Side-chain changes in a nanobody against SCO1

The target is the SCO1 protein from Acaryochloris thomasi.

Target sequence: MLSSQPVTSQISKPQLFWAVPAFSLQDQDQHTLRQKDLLGQVWVASFIYTSCPDVCPLITRQMAALRDALATSNLLGDSVRLVSFSVDPRRDTPSVLRRYAQDFDAENVQEWSFVTGKPAQMLQLLTEGFHLIVEPNVQAVSGEQSQTHSAATDEIAHSNRAMVIDRCGQVRAIHPVLDPERFRQLVTDLNSVVQEASDCAATVG

Starting nanobody, numbered sequentially rather than by an antibody scheme: QVQLQESGGGLVQAGGSLRLSCAVSGITFSKYQMYWYRQAPGKQRELVAIIYKSGTTYYADSAKGRFTISRDNTKNTVYLQMDNLKPEDTAVYYCNAWRGSRDYWGQGTQVTVSS

The two are predicted to dock like this:
Amino acid sequence: MLSSQPVTSQISKPQLFWAVPAFSLQDQDQHTLRQKDLLGQVWVASFIYTSCPDVCPLITRQMAALRDALATSNLLGDSVRLVSFSVDPRRDTPSVLRRYAQDFDAENVQEWSFVTGKPAQMLQLLTEGFHLIVEPNVQAVSGEQSQTHSAATDEIAHSNRAMVIDRCGQVRAIHPVLDPERFRQLVTDLNSVVQEASDCAATVG
Amino acid sequence: QVQLQESGGGLVQAGGSLRLSCAVSGITFSKYQMYWYRQAPGKQRELVAIIYKSGTTYYADSAKGRFTISRDNTKNTVYLQMDNLKPEDTAVYYCNAWRGSRDYWGQGTQVTVSS
Repeated sequence: MLSSQPVTSQISKPQLFWAVPAFSLQDQDQHTLRQKDLLGQVWVASFIYTSCPDVCPLITRQMAALRDALATSNLLGDSVRLVSFSVDPRRDTPSVLRRYAQDFDAENVQEWSFVTGKPAQMLQLLTEGFHLIVEPNVQAVSGEQSQTHSAATDEIAHSNRAMVIDRCGQVRAIHPVLDPERFRQLVTDLNSVVQEASDCAATVG
Repeated sequence: QVQLQESGGGLVQAGGSLRLSCAVSGITFSKYQMYWYRQAPGKQRELVAIIYKSGTTYYADSAKGRFTISRDNTKNTVYLQMDNLKPEDTAVYYCNAWRGSRDYWGQGTQVTVSS
């Protein structure tokens, strides 16, 4: 028997990149969200901070478009969740994230969570768990001096990409969301992952 | 029917001020995020400012300290106060109302800043 799988032979088949490591973070309602709480569901990670001077509001706007498409397809919540990770958790407290979520009509945390945590824990998760690039933090929310760079302590991880995570906690697709063609590819890959066999839900249990 | 009508553009000398308005009808204005974008000739459209439905504001670096976005939900109107205008602020300014899949744009108003 040839091992050529129809899904694995297709050019647009979502890959298997890496496993999302364990985490324990707080959502906008101050409830704990752990990586294991997402097992058995497909979910899409995005990376934002509420005081971002450039692209982050547009990233969240695109994630809201994805949320609406998922709702129209009856996938939102039980089948697919959205999780937006703060890259600046010192500024993005749960109450700040709750206001931010409300501005994007993301009031159901079971459908779309905005998560924060301790700064060192978040930085480690984003860089080691999601492989985000670390850059100097040139963004001062309250006008703090950015010239006093302590590169290691003033760095943040950020990305204009979203990641599709399957029911087994594996990253399967990574796309920049502000490019319309790549956003369509994200949706295509997400739909493919949603339609895969759900045998990993049994291993959670 | 949704309408966004910008006004307040025009010709102004460098260092001057303009106040743009965008009157909105046909939507529940208080539920929408309001945006100002601009597009200079030969350039891509760029974000200038956002006012969220909560009243929280955001400014692109080019606008910080000089521009102020505000909204009046009783008049269904968003404003952009532009102070200390520079020739590089010359552009067509667009009002945008957004809520999820609903995305409405005005026709734009020309702002021209002479040196």

All structures and effects on binding here are computed estimates, untested by experiment.

1. Q: If the binder's serine 54 to tryptophan change were made, in CDR2, would binding suffer? A: Yes, it is predicted to suffer badly. Ser54 hydrogen-bonds to the target's Asp103 through both its backbone and its hydroxyl, whereas the candidate cannot be placed reliably on the target. The large ring system lacks that hydroxyl and probably crowds the site. The starting design remains the baseline.

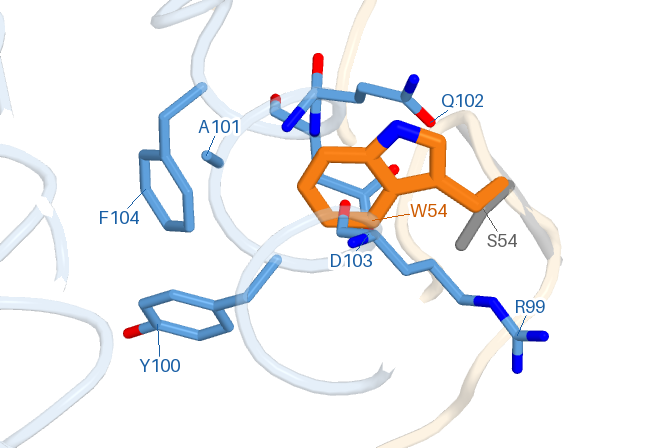
Serine 54 to tryptophan, laid onto the earlier pose near target Arg99, Gln102 and Asp103, with the old side chain gray, the new one orange and target residues blue. Here and below, any dashes link polar atoms that lie close in one sampled model; the discussion ignores those that don't recur across predictions.

2. Q: Which binds more strongly, the baseline or a candidate with CDR2 tyrosine 52 to asparagine? A: The candidate is predicted to be stronger. Tyr52 lies against the target's Tyr100, Asp103 and Phe104, while Asn52 touches only Asp103 but hydrogen-bonds to it. In the binder's framework, Leu47 now reaches target Val55, and Lys64 bonds to the backbone of target Pro53. The smaller side chain may let the nanobody settle more comfortably. This becomes the baseline.

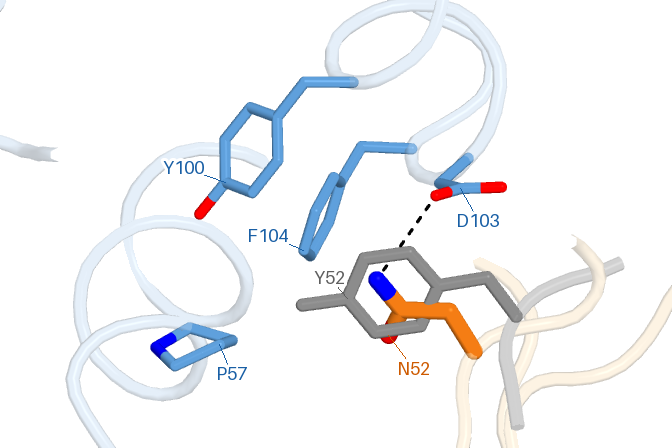
Tyrosine 52 to asparagine beside target Tyr100, Asp103 and Phe104.

3. Q: What does glutamine 33 to asparagine, in CDR1, do to affinity? A: It raises the predicted affinity. Both amides hydrogen-bond to the backbone of target Asp103, but the shorter one no longer touches target Phe104. The two new framework contacts also disappear, as does the packing of binder Arg99 against target Asp105. These losses do not explain the gain, though a shorter side chain may be easier to hold in place. The change is kept.

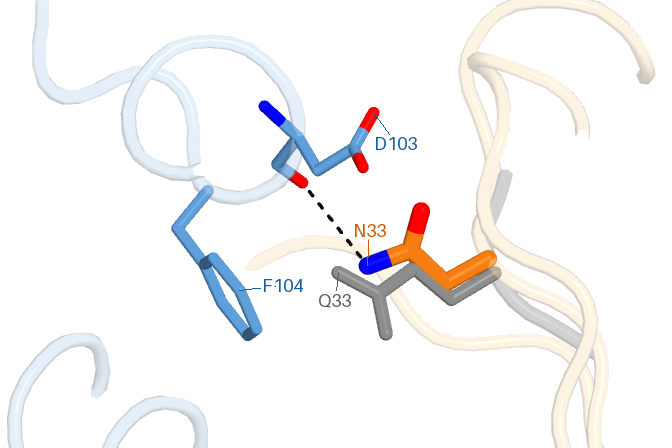
Glutamine 33 to asparagine near target Asp103 and Phe104.

4. Q: Would I regret ordering serine 54 to arginine? A: Probably, since predicted binding gets much worse. A positive charge might seem to suit the target's Asp103, yet modelling finds no convincing bound arrangement. Arginine is likely too long to replace serine's close hydrogen bond, and the target's Arg99 is nearby. Ser54 stays.

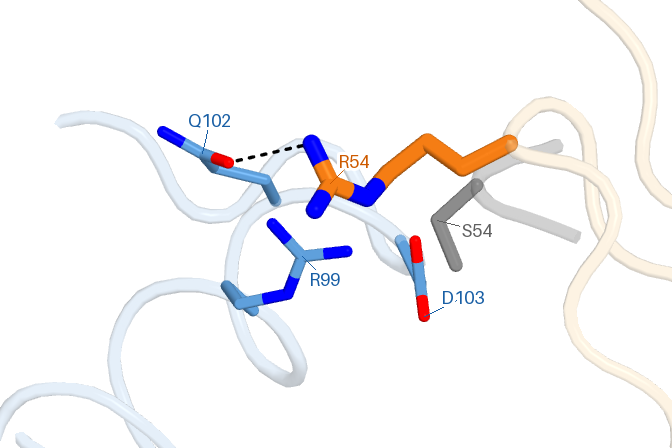
Serine 54 to arginine with target Arg99, Gln102 and Asp103.

5. Q: Which way does affinity move with tyrosine 58 to asparagine, in CDR2? A: Sharply downward, by prediction. In the baseline, Tyr58 hydrogen-bonds to the backbone of target Thr50 and rests against Thr50 and Pro57. Asn58 bonds to the target's loop backbone at Thr50 and Cys52 but loses the packing. This suggests that the ring's broad surface matters more than an added polar contact. Tyr58 is retained.

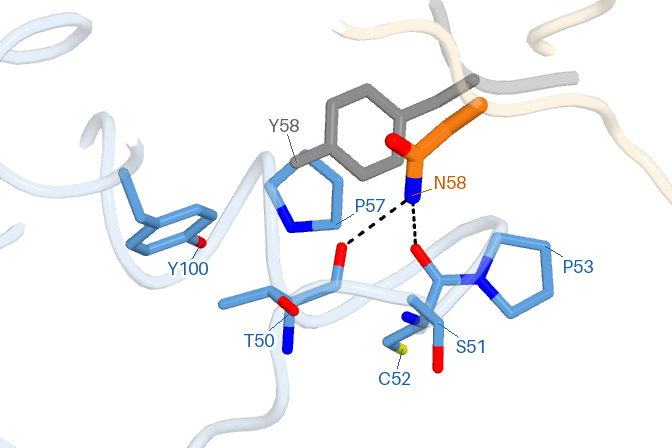
Tyrosine 58 to asparagine beside target Thr50, Cys52 and Pro57.

6. Q: If asparagine 52 to leucine were made in the binder, would binding suffer? A: No, it is expected to improve. Leucine gives up the hydrogen bond to target Asp103 but fits against Tyr100, Asp103 and Phe104. Binder Leu47 and Ile50 both gain contact with target Val55, and binder Lys64 again bonds to the backbone of target Pro53. Leucine is shaped much like asparagine, so it plausibly keeps a compact fit while giving the aromatic rings a nonpolar partner. This is the new baseline.

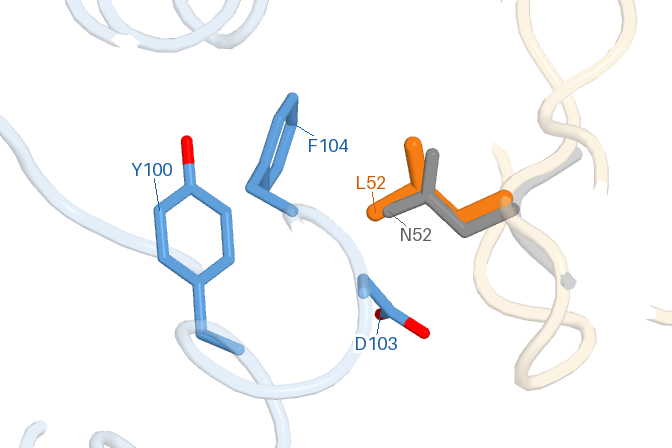
Asparagine 52 to leucine among target Tyr100, Asp103 and Phe104.

7. Q: How does serine 101 to asparagine, in CDR3, rank against the baseline? A: The two look about equivalent in predicted binding. Either residue hydrogen-bonds to the target's Asp68 through its own backbone, which probably explains why the side chain matters little. The baseline keeps Ser101.

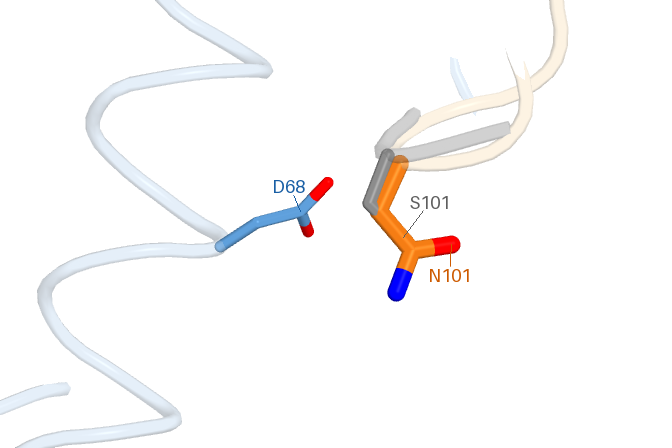
Serine 101 to asparagine next to target Asp68.

8. Q: What does serine 54 to isoleucine do to affinity? A: It lowers the computed affinity greatly. Ile54 keeps the backbone hydrogen bond to target Asp103 and presses against the target's Arg99 and Asp103, but the hydroxyl's bond is gone. A bulky hydrocarbon seems a poor substitute beside these charged residues. The change is dropped.

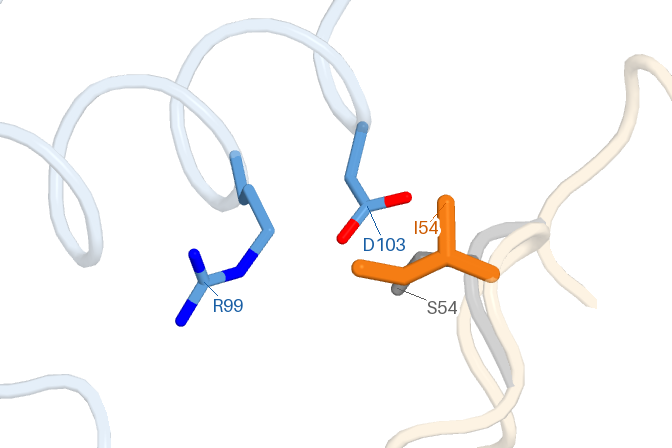
Serine 54 to isoleucine near target Arg99 and Asp103.

9. Q: Is the binder's leucine 52 to isoleucine something I'd regret ordering? A: Very likely, as modelled binding is far weaker. Leucine nestles against target Tyr100, Asp103 and Phe104, but its isomer yields no trustworthy complex. Isoleucine branches closer to the backbone than leucine, asparagine or tyrosine, so shape is a plausible cause. Leu52 stays.

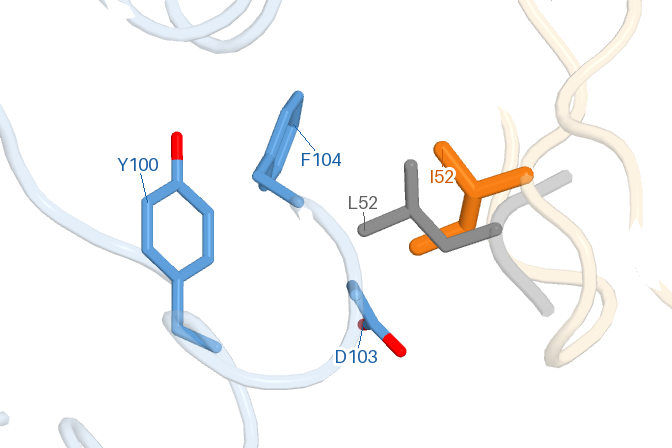
Leucine 52 to isoleucine with target Tyr100, Asp103 and Phe104.

10. Q: In which direction does affinity move with serine 54 to alanine? A: Downward in the prediction, though less steeply than with the larger replacements. Alanine preserves the backbone bond to target Asp103 and removes only the hydroxyl. That points to a real contribution from the side-chain hydrogen bond, with bulk probably adding a further penalty in the other candidates. The baseline stands.

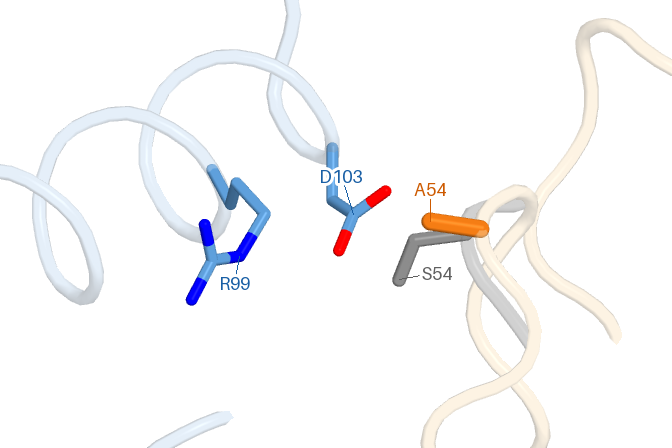
Serine 54 to alanine beside target Arg99 and Asp103.

11. Q: If the binder's arginine 99 to tyrosine change were made, in CDR3, would binding suffer? A: Yes, it is predicted to weaken. Arginine both lies along the target's Asp105 and forms a salt bridge with it. Tyrosine keeps the packing but is neutral, so the lost charge pairing is the likely cost. The binder keeps Arg99.

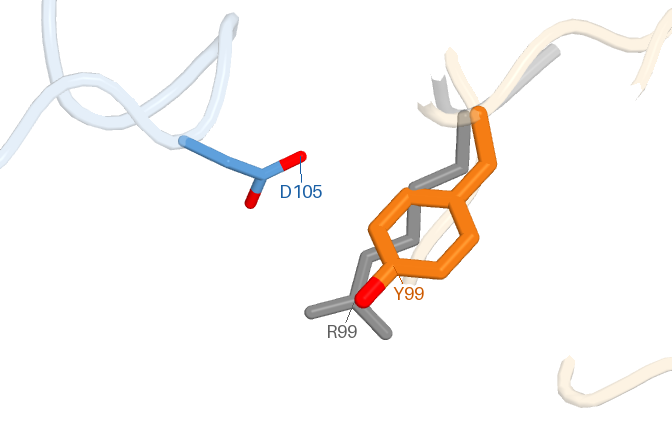
Arginine 99 to tyrosine at target Asp105.

12. Q: Which binds more strongly, the baseline or a candidate with asparagine 33 to lysine? A: The baseline, by a wide predicted margin. Asn33 hydrogen-bonds to the backbone of target Asp103, while the lysine candidate has no dependable placement. Despite the nearby acids, this spot seems to favor a short neutral amide over a long charged chain. Asn33 remains.

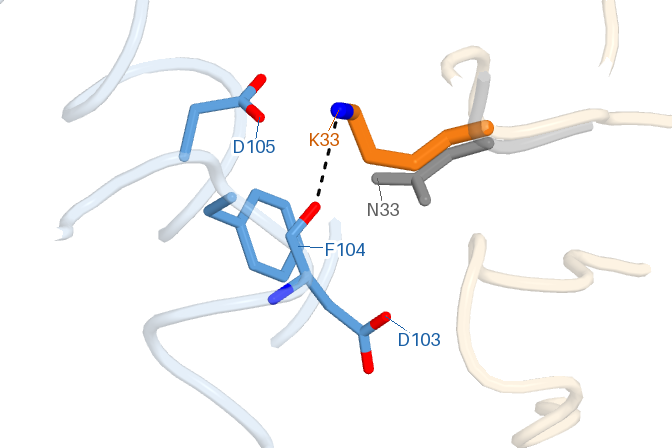
Asparagine 33 to lysine near target Asp103, Phe104 and Asp105.

13. Q: What does the binder's leucine 52 to alanine change do to affinity? A: It cuts the predicted affinity sharply. Ala52 touches target Asp103 but no longer Tyr100 or Phe104. Binder Leu47 and Ile50 also lose target Val55, and binder Tyr58 loses its bond to target Thr50. A methyl group offers neither leucine's packing nor asparagine's hydrogen bond, and the surrounding interface appears to loosen. The change is not kept.

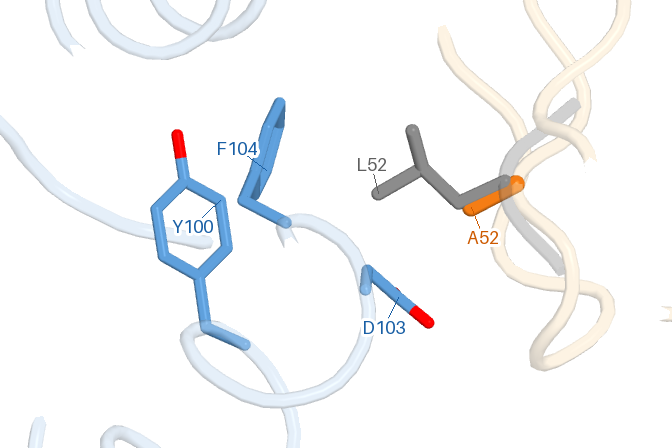
Leucine 52 to alanine facing target Tyr100, Asp103 and Phe104.

14. Q: Would I regret ordering leucine 52 to lysine in the binder? A: Probably, because expected binding is much poorer. Leucine's contacts with target Tyr100, Asp103 and Phe104 give way to a complex too uncertain to interpret. Burying a charge beside the aromatic rings may cost more than pairing with Asp103 could repay. The baseline is unchanged.

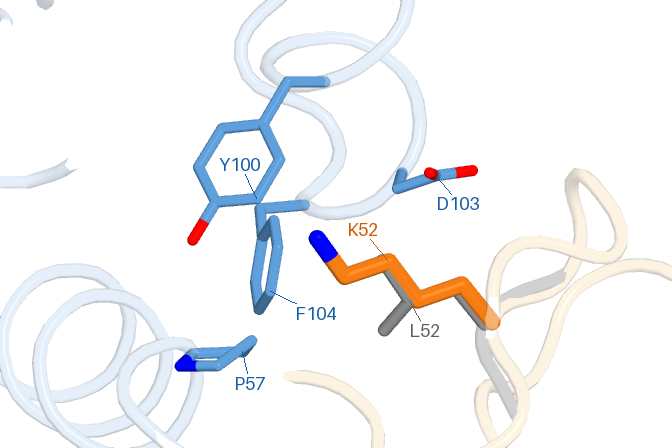
Leucine 52 to lysine, laid onto the earlier pose among target Pro57, Tyr100, Asp103 and Phe104.

15. Q: Which way does affinity move with the binder's arginine 99 to serine change? A: Far downward, as modelled. Serine only grazes the target's Asp105, giving up both the salt bridge and nearly all the packing. Tyrosine keeps the packing and costs less, which suggests that reach and charge each contribute. Arg99 stays.

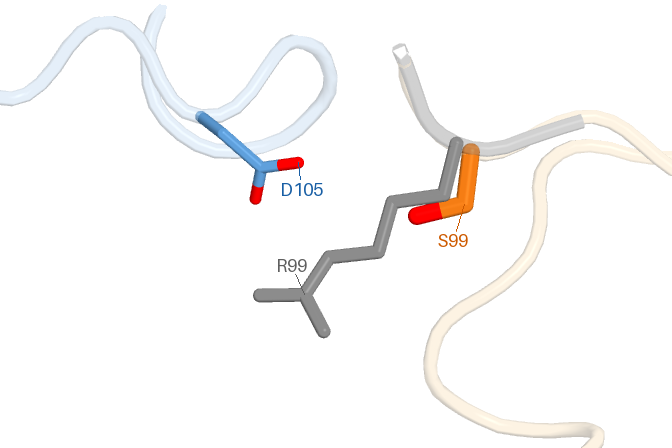
Arginine 99 to serine near target Asp105.

The best design overall carries glutamine 33 to asparagine and tyrosine 52 to leucine, and is predicted to bind far better than the start.

Final sequence: QVQLQESGGGLVQAGGSLRLSCAVSGITFSKYNMYWYRQAPGKQRELVAIILKSGTTYYADSAKGRFTISRDNTKNTVYLQMDNLKPEDTAVYYCNAWRGSRDYWGQGTQVTVSS

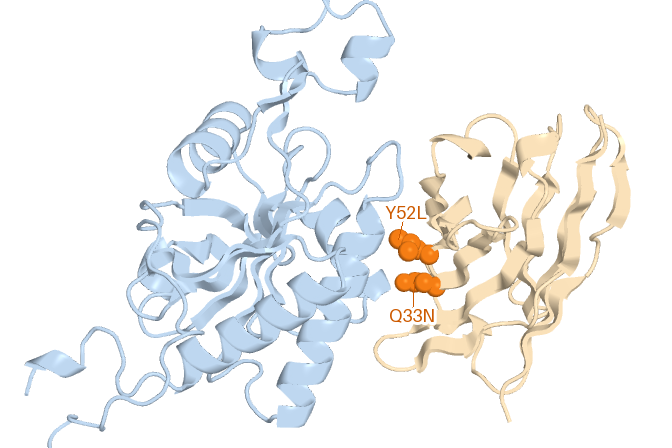
The final complex, with the target pale blue, the binder pale orange and the side chains that differ from the start as orange spheres.

The predictions favor a binder that fits closely around the target's helical Tyr100, Asp103 and Phe104. That means leucine at binder position 52, serine's small hydroxyl at 54 and asparagine's short amide at 33. They also favor arginine at binder position 99 to pair with target Asp105, and tyrosine at 58 to cover target Thr50 and Pro57. Binder position 101 accepts serine or asparagine.

Other modelled contacts are never changed directly, so their importance is less certain. Binder Tyr35, Asn96, Trp98 and Asp103 surround target Arg61, binder Lys53 forms another salt bridge with target Asp105, and binder Leu47 and Ile50 cover target Val55.

In the binder, the predictions argue against bulk or loss of the hydroxyl at 54, isoleucine or alanine at 52, asparagine at 58, and neutral residues at 99. They also disfavor lysine at 33 or 52 and arginine at 54, so a nearby target aspartate is not reason enough to add positive charge.